# Reading a nanobody interface on the ribonuclease P protein

An aspartate near the end of a helix marked the site: in the starting model, a nanobody's CDR2 loop gathered around it, engaging both its charge and its backbone. The target was the ribonuclease P protein component from Eubacteriales. Every structure and binding outcome described here came from prediction, and none was measured.

Target sequence: MRSVPLKYNYEFSRVYKRGKFSTGRYLTVHCFRRPAGLKHNLTPIPADITRVGFCVNKKQLGAVGRNRARRLMRESYRLIEDGIPFGIDLIFTLRNLEEIPTFDEISKDMVSNLTRLGLLKNEV

Starting nanobody: QLQLVESGGGLVQAGGSMRLSCAASRNIADATVGWHRQAPGKQRELVAKISYVGTFYADSVKGRFTISRDNTKNTVYLQMNSLKVEDTAVYYCAAFVLREAEFYWGQGTQVTVSS

A model of the two together, with the target as the first chain:
């Protein structure tokens, strides 16, 4: 399954307001399971996609640091994404920390948060 | 647990071809396996991945690189054609095993493309 970016501010707001969340050591993850027929500008959003956003607070890092942090989150997500169900809007937000976490720290925290949200299943 | 061992790297002239191998210590047919690379001074980036869904390629390598899997040998390959100097990097094999919710990484293999 391939994920596409969340684009519009109102879409982020909807995930924050109507979705569930989990807060780990390094990340807060919000998810919103889209109801059938949800639209953007009168066009239905395809039910068979997952949309994703990666957020970093401007006060926490300068532009270069934010881009580096977003890239770390995105690269971690790319290995995990095929285990996530369709029809989900996801936002990964880096918590305010003194230092940018390592790839390994982000990856493990991402898996932990997604598991708590019921979005990754460890089936035998 | 799961060990991943990369091989096949080395020195190659621009325009040349090279095949990398990632040998797994056990069956990985149910894993997402990715090749990542890290050039000096740059962040590690996903180059290609293979999973039950199919394959994915970074735009910078699309049409030149091919990822494939041989489950009888527990090995994932990266065929690299039309190599460019900017492909110079350490290439790492990674696996995410969904059933375990665990990441595994190889030690990396150096690829150097000379002009």
């Amino acid at each position: 399954m391939r994920s596409v970016p969340l684009k519009y501010n109102y879409e982020f707001s909807r995930v924050y307001k109507r979705g569930k969340f989990s807060t780990g050591r390094y990340l807060t993850v919000h998810c919103f399971r889209r109801p059938a027929g949800l639209k953007h500008n009168l066009t239905p959003i395809p039910a068979d996609i997952t949309r994703v956003g990666f957020c970093v607070n401007k006060k926490q890092l300068g532009a270069v640091g934010r881009n580096r942090a977003r890239r770390l989150m995105r690269e971690s997500y790319r290995l995990i994404e095929d285990g996530i169900p369709f029809g989900i809007d996801l936002i990964f937000t880096l918590r305010n920390l003194e230092e940018i976490p390592t790839f390994d720290e982000i990856s493990k925290d991402m898996v932990s948060n997604l598991t708590r949200l019921g979005l990754l299943k460890n089936e035998v | 647990q799961l060990q991943l061992v990369e091989s096949g790297g080395g020195l190659v002239q621009a325009g040349g071809s090279m095949r990398l191998s990632c040998a797994a210590s056990r069956n990985i047919a149910d894993a997402t396996v990715g090749w990542h690379r890290q050039a000096p001074g740059k962040q590690r980036e996903l180059v290609a991945k293979i999973s039950y869904v199919g394959t994915f390629y970074a735009d910078s390598v699309k049409g030149r690189f091919t990822i494939s899997r041989d489950n009888t040998k527990n090995t994932v390959y990266l065929q690299m054609n039309s190599l460019k100097v900017e492909d110079t990097a350490v290439y790492y094999c990674a696996a995410f095993v969904l059933r375990e919710a665990e990441f595994y990484w190889g030690q990396g293999t150096q690829v150097t493309v000379s002009s």

Numbering ran sequentially along each chain, without an antibody scheme. The aspartate was target D82. Beside it, target L79, I80 and V111 formed a hydrophobic patch under the binder's CDR3, while the binder's framework lay against target R68, R71, E75 and R78. Each round applied its swaps to the best design so far.

## Round 1: F103P

With F103P, the binder's predicted hold on the target loosened sharply. Binder F103, in CDR3, had covered target L79, I80, S107 and V111, and the variant could not be placed reliably. Proline has little reach and restricts the backbone, so it probably uncovered the patch or distorted the loop. The swap was dropped.

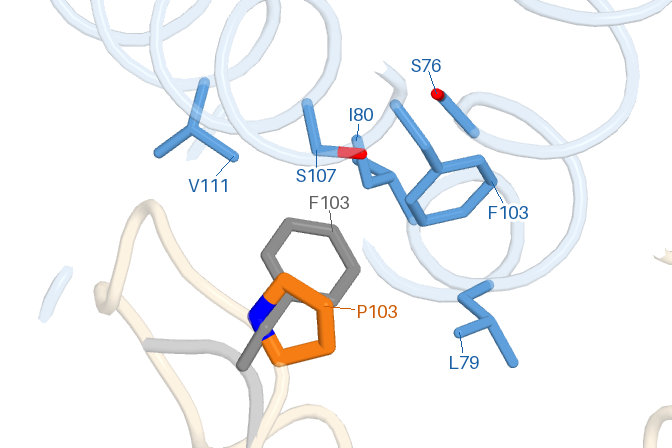
F103P laid onto the earlier pose, with the old side chain gray, the new one orange, and target L79, I80, S107 and V111 blue. Here and below, any dashes link polar atoms that lie close in one sampled model; a bond that most other predictions lack is treated as absent in the text.

## Round 2: F56H

Computed against the best design so far, F56H was flat for binding. In CDR2, the phenylalanine had rested on target R78, whereas histidine met target M1. One ring contact apparently substituted for another, and F56 stayed.

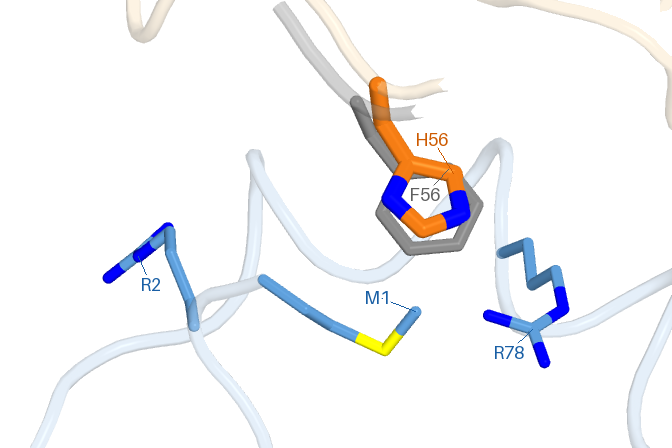
F56H with target M1, R2 and R78.

## Round 3: S51H

With S51H included, the binder was predicted to fall far behind. The small CDR2 serine had hydrogen-bonded to target D82, and no dependable complex emerged with histidine. Histidine can also donate a hydrogen bond, so its bulk was the likelier problem. Serine was retained.

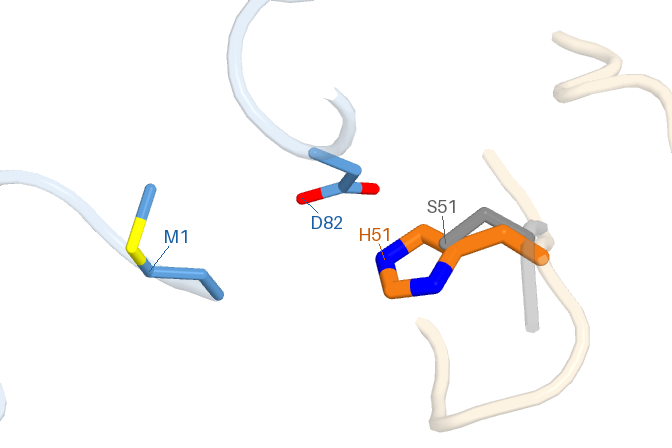
S51H laid onto the earlier pose, beside target M1 and D82.

## Round 4: T32Y+L98F

In the model, T32Y+L98F made the binder far less sticky. Binder T32 in CDR1 had touched target L79, and binder L98 in CDR3 had touched target G83. The variant's placement was uncertain. Either aromatic ring could have crowded the interface, but their effects could not be separated, and both were discarded.

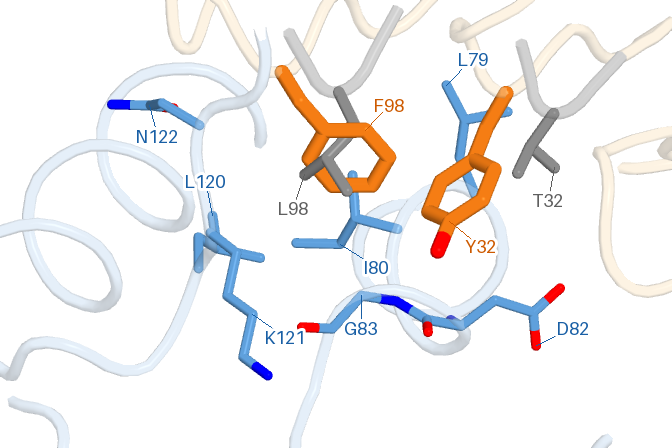
T32Y+L98F with target L79, D82, G83 and L120.

## Round 5: V53G

The V53G variant was judged equivalent in predicted binding. Removing this CDR2 side chain nearly erased its contact with target D82, while binder L46 gained packing against target E75. The valine seemed to contribute little, but the swap offered no advantage and was not kept.

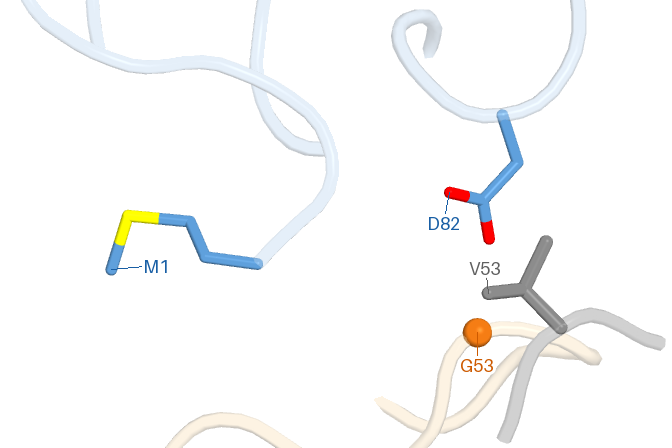
V53G with target M1 and D82.

## Round 6: G34P+F96M

With G34P+F96M, the modelled grip weakened greatly. Binder G34 in CDR1 had only grazed target L79, while F96 in CDR3 had covered target L79, I80 and V111. No trustworthy arrangement remained. Proline may have strained the backbone, or flexible methionine may have filled the patch less well than a ring. Neither went forward.

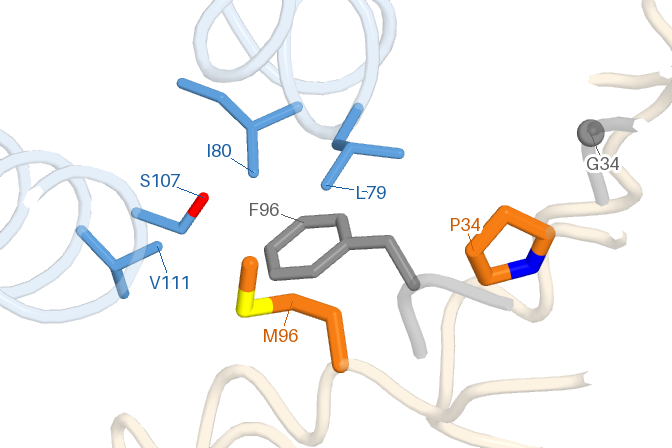
G34P+F96M with target L79, I80, S107 and V111.

## Round 7: L98N

For L98N, the computed effect on binding was neutral. The CDR3 leucine had leaned on target G83, and asparagine only brushed G83 and K121. Tolerance of a polar replacement suggested that this hydrophobic contact carried little weight. Leucine remained.

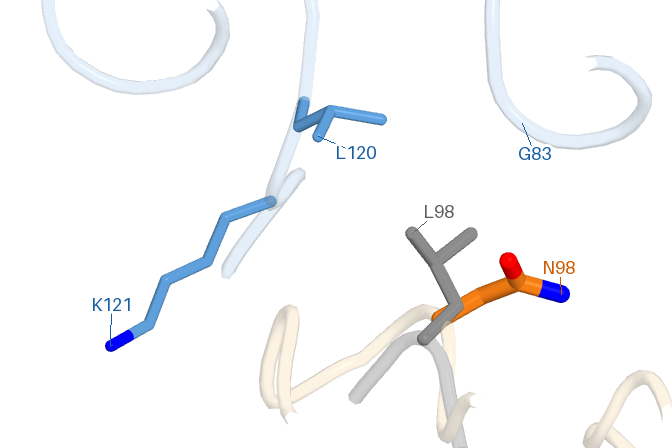
L98N with target G83, L120 and K121.

## Round 8: V53R+A101R

Carrying V53R+A101R, the binder was expected to outbind the best design so far by a wide margin. In CDR2, R53 kept the packing against target D82 and added a hydrogen bond to its backbone, despite lying near the like charge of target R2.

In CDR3, A101 had hardly reached target V111 and N122. Arginine packed against target V111, T115 and L120 and hydrogen-bonded to T115 and the L120 backbone. Binder L98 also gained contact with L120. Long side chains with polar tips plausibly reached surface that short ones had missed, though neither swap could be credited alone. Both were carried forward.

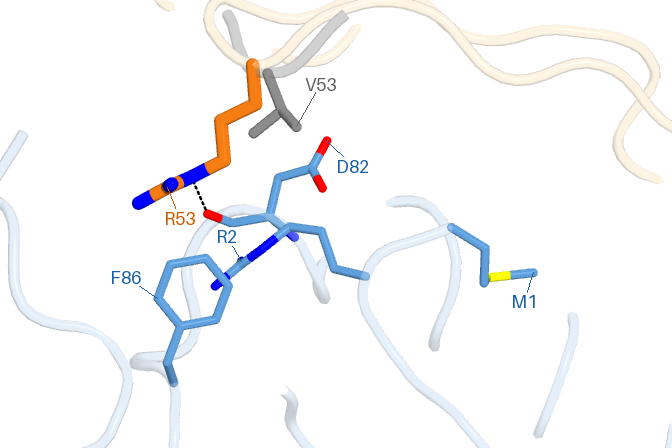
V53R with target M1, R2, D82 and F86.

## Round 9: Y52I+L98S

The Y52I+L98S variant was judged far worse in predicted binding. In CDR2, I52 still touched target V124 but lost tyrosine's hydrogen bond to the D82 backbone. In CDR3, S98 exchanged packing against target G83 and L120 for a hydrogen bond to the K121 backbone. That bond apparently could not offset the combined losses, and the pair was rejected.

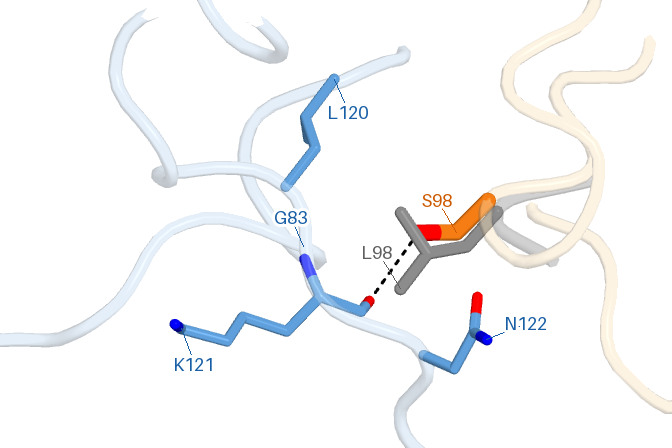
L98S with target G83, L120, K121 and N122.

## Round 10: Y52F

With Y52F, the predicted hold was essentially unchanged. Without its hydroxyl, the CDR2 ring lost the hydrogen bond to the target D82 backbone and rested on D82 instead of V124. The bond therefore looked dispensable, making its loss alone an unlikely explanation for round 9. Tyrosine stayed.

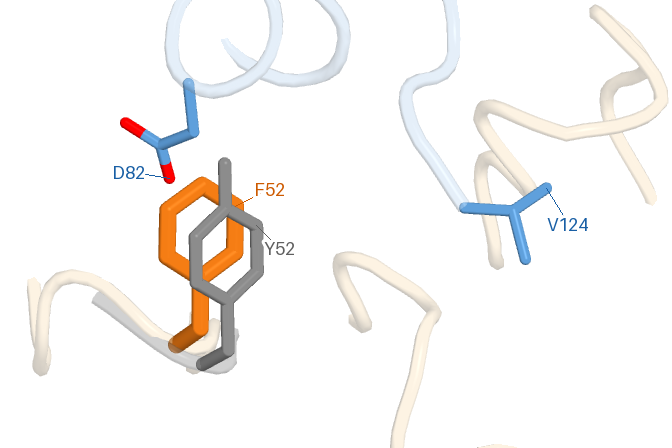
Y52F with target D82 and V124.

## Round 11: Y52G+F96N

Computed against the best design so far, Y52G+F96N was strongly negative for binding. The binder had no well-defined position after losing one ring beside target D82 and V124 and another over L79, I80 and V111. A polar amide is a poor partner for that greasy patch, although glycine could also have slackened CDR2. Both swaps were dropped.

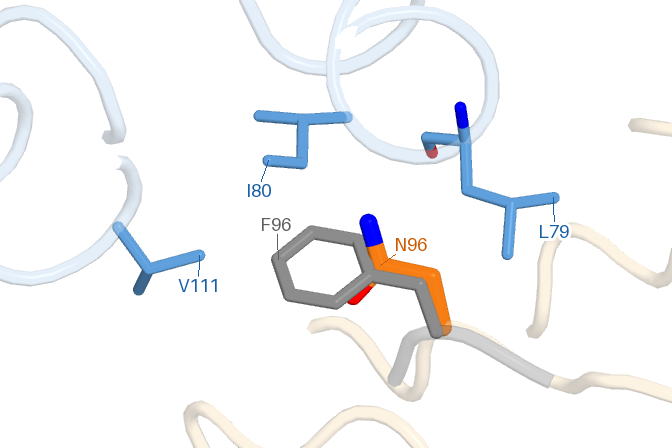
F96N laid onto the earlier pose, beside target L79, I80 and V111.

## Round 12: L98V

With L98V included, the binder was predicted to track the best design so far closely. The shorter CDR3 side chain only skimmed target G83, L120, K121 and N122, and framework Q43 lost its hydrogen bond and packing with target R68. Neither the leucine's packing nor that framework contact seemed essential. The swap was not adopted.

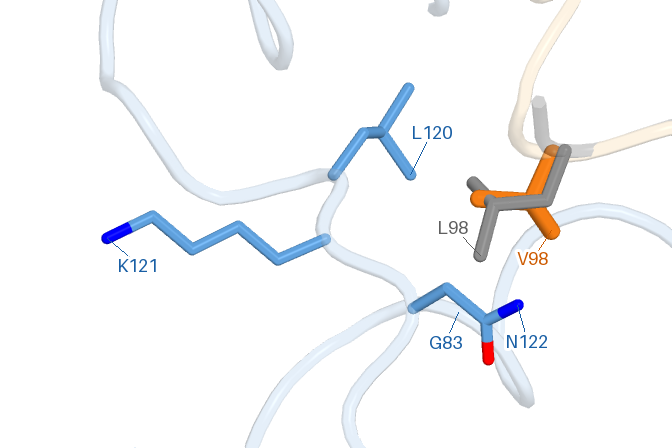
L98V with target G83, L120, K121 and N122.

## Round 13: K49R+F96I

K49R+F96I left the modelled binder much less sticky. In CDR2, K49 had formed salt bridges with target E81 and D82 and a hydrogen bond to the R78 backbone. The variant gave no reliable complex, although charge and hydrophobicity were conserved. Shape probably mattered, either for arginine's broader tip in that network or for isoleucine over target L79, I80 and V111. The pair was set aside.

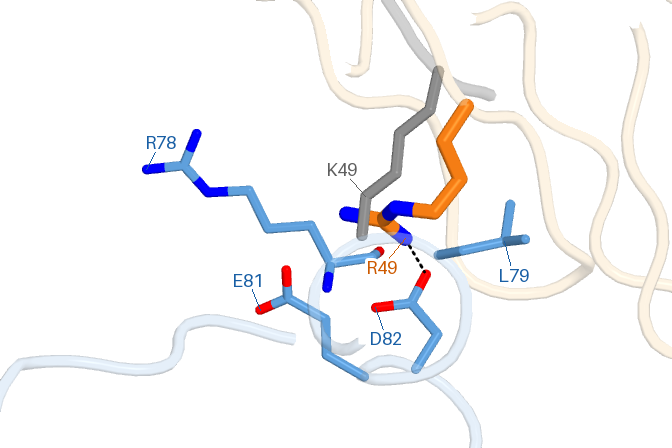
K49R with target R78, L79, E81 and D82.

## Round 14: T32V

The T32V variant was judged better in predicted binding. Replacing a hydroxyl with a methyl preserved this CDR1 residue's contact with target L79 and added packing against D82. A nonpolar group of similar size probably suited the leucine surface better.

Elsewhere, binder K49 gained contact with target L79 but approached the positive R2. Binder L98 lost its packing against target G83 and L120, and binder R101 left target V111. T32V was carried forward.

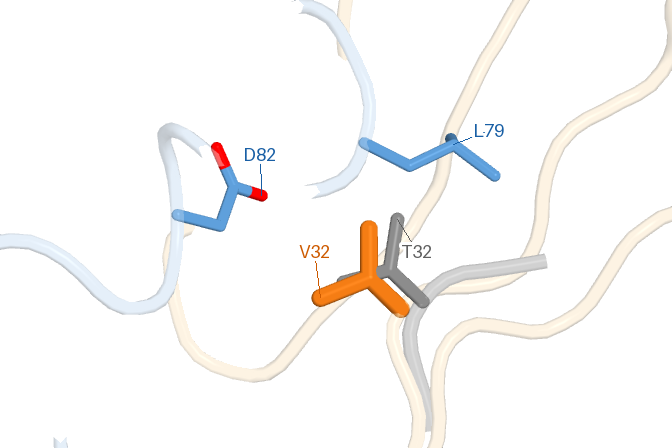
T32V with target L79 and D82.

## Round 15: R101G

With R101G, the predicted hold loosened. The CDR3 arginine had lain against target T115 and hydrogen-bonded to the L120 backbone, whereas glycine scarcely reached V111. Binder Y52 also lost target V124. Lost reach, perhaps with extra loop flexibility, was the likely cost, and arginine was retained.

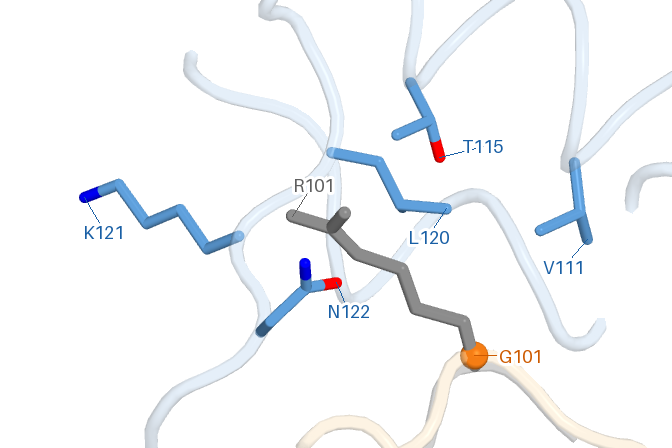
R101G with target V111, T115 and L120.

## Round 16: R101L

For R101L, the computed outcome was flat. Leucine gave up arginine's hydrogen bond but packed against target V111, L120, K121 and N122. Binder R99 gained a backbone hydrogen bond with target E123, while binder Y52 lost target V124. Read with round 15, this suggested that position 101 needed a substantial side chain more than a charge. R101 stayed.

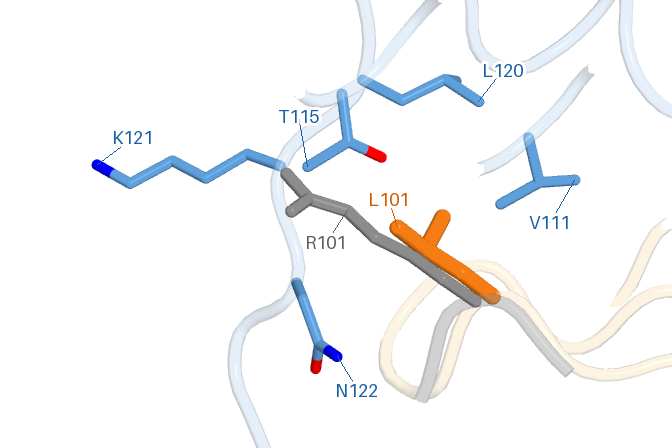
R101L with target V111, L120, K121 and N122.

## Round 17: F103I

Carrying F103I, the binder was expected to outbind the best design so far. In CDR3, isoleucine kept the contacts with target L79, I80 and V111 and gave up S107. Binder R44 gained packing against the target's own F103, and binder L98 against target G83 and K121. Binder Q43, K49 and R101 lost packing against target R71, L79 and T115, respectively.

A compact branched chain may have seated better on the patch, though these mixed changes did not clearly explain the gain. The swap was kept.

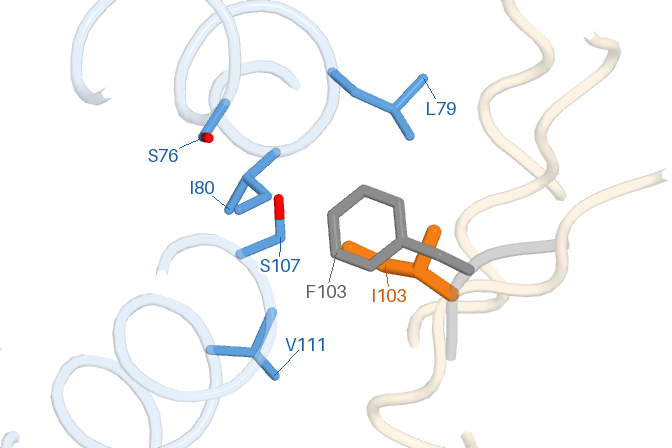
F103I with target L79, I80, S107 and V111.

## Round 18: R53Y+F96V

In the model, R53Y+F96V made the binder less sticky. In CDR2, tyrosine preserved packing against target R2, D82 and F86, removed the like-charge pairing with R2 and K121, and traded a hydrogen bond to the I84 backbone for one to K121. In CDR3, valine still touched target L79 and I80 but no longer reached V111 or L120.

Among other shifts, binder H36 gained contacts with target E75 and F103, while binder I103 lost target L79. Thinner coverage of the patch was a plausible cause, but neither swap was tested alone. Both were dropped.

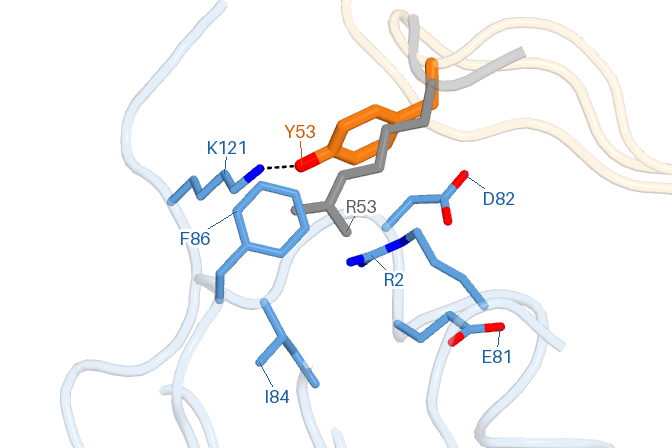
R53Y with target R2, D82, I84, F86 and K121.

## What this target wanted

The best design overall came from round 17 and carried T32V+V53R+A101R+F103I. Its predicted binding was far better than the start's, and its interface was modelled with confidence.

Final nanobody: QLQLVESGGGLVQAGGSMRLSCAASRNIADAVVGWHRQAPGKQRELVAKISYRGTFYADSVKGRFTISRDNTKNTVYLQMNSLKVEDTAVYYCAAFVLREREIYWGQGTQVTVSS

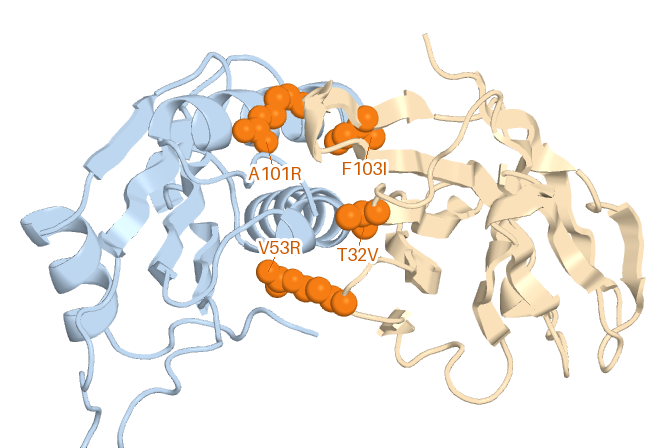
The final complex, with the target pale blue, the binder pale orange, and side chains that differ from the start as orange spheres.

The predictions favored close nonpolar coverage of the target's L79, I80 and V111 patch, using valine at binder position 32, isoleucine at 103 and phenylalanine at 96. Every variant lacking F96 fared worse, although each also carried a second swap.

Around target E81 and D82, they favored a binder with lysine at 49 for salt bridges, a small hydrogen-bonding serine at 51, and either tyrosine or phenylalanine at 52. Near target L120, binder position 101 did best with a long side chain, arginine or leucine. Arginine at 53 belonged to the favored design, but its own contribution was never isolated. Binder positions 56 and 98 tolerated the single swaps tried.

The predictions argued against proline at 103, histidine at 51 and glycine at 101. Less certainly, because the swaps came in pairs, they also disfavored a large ring at 32, proline at 34, arginine at 49 and loss of the ring at 52 or 96.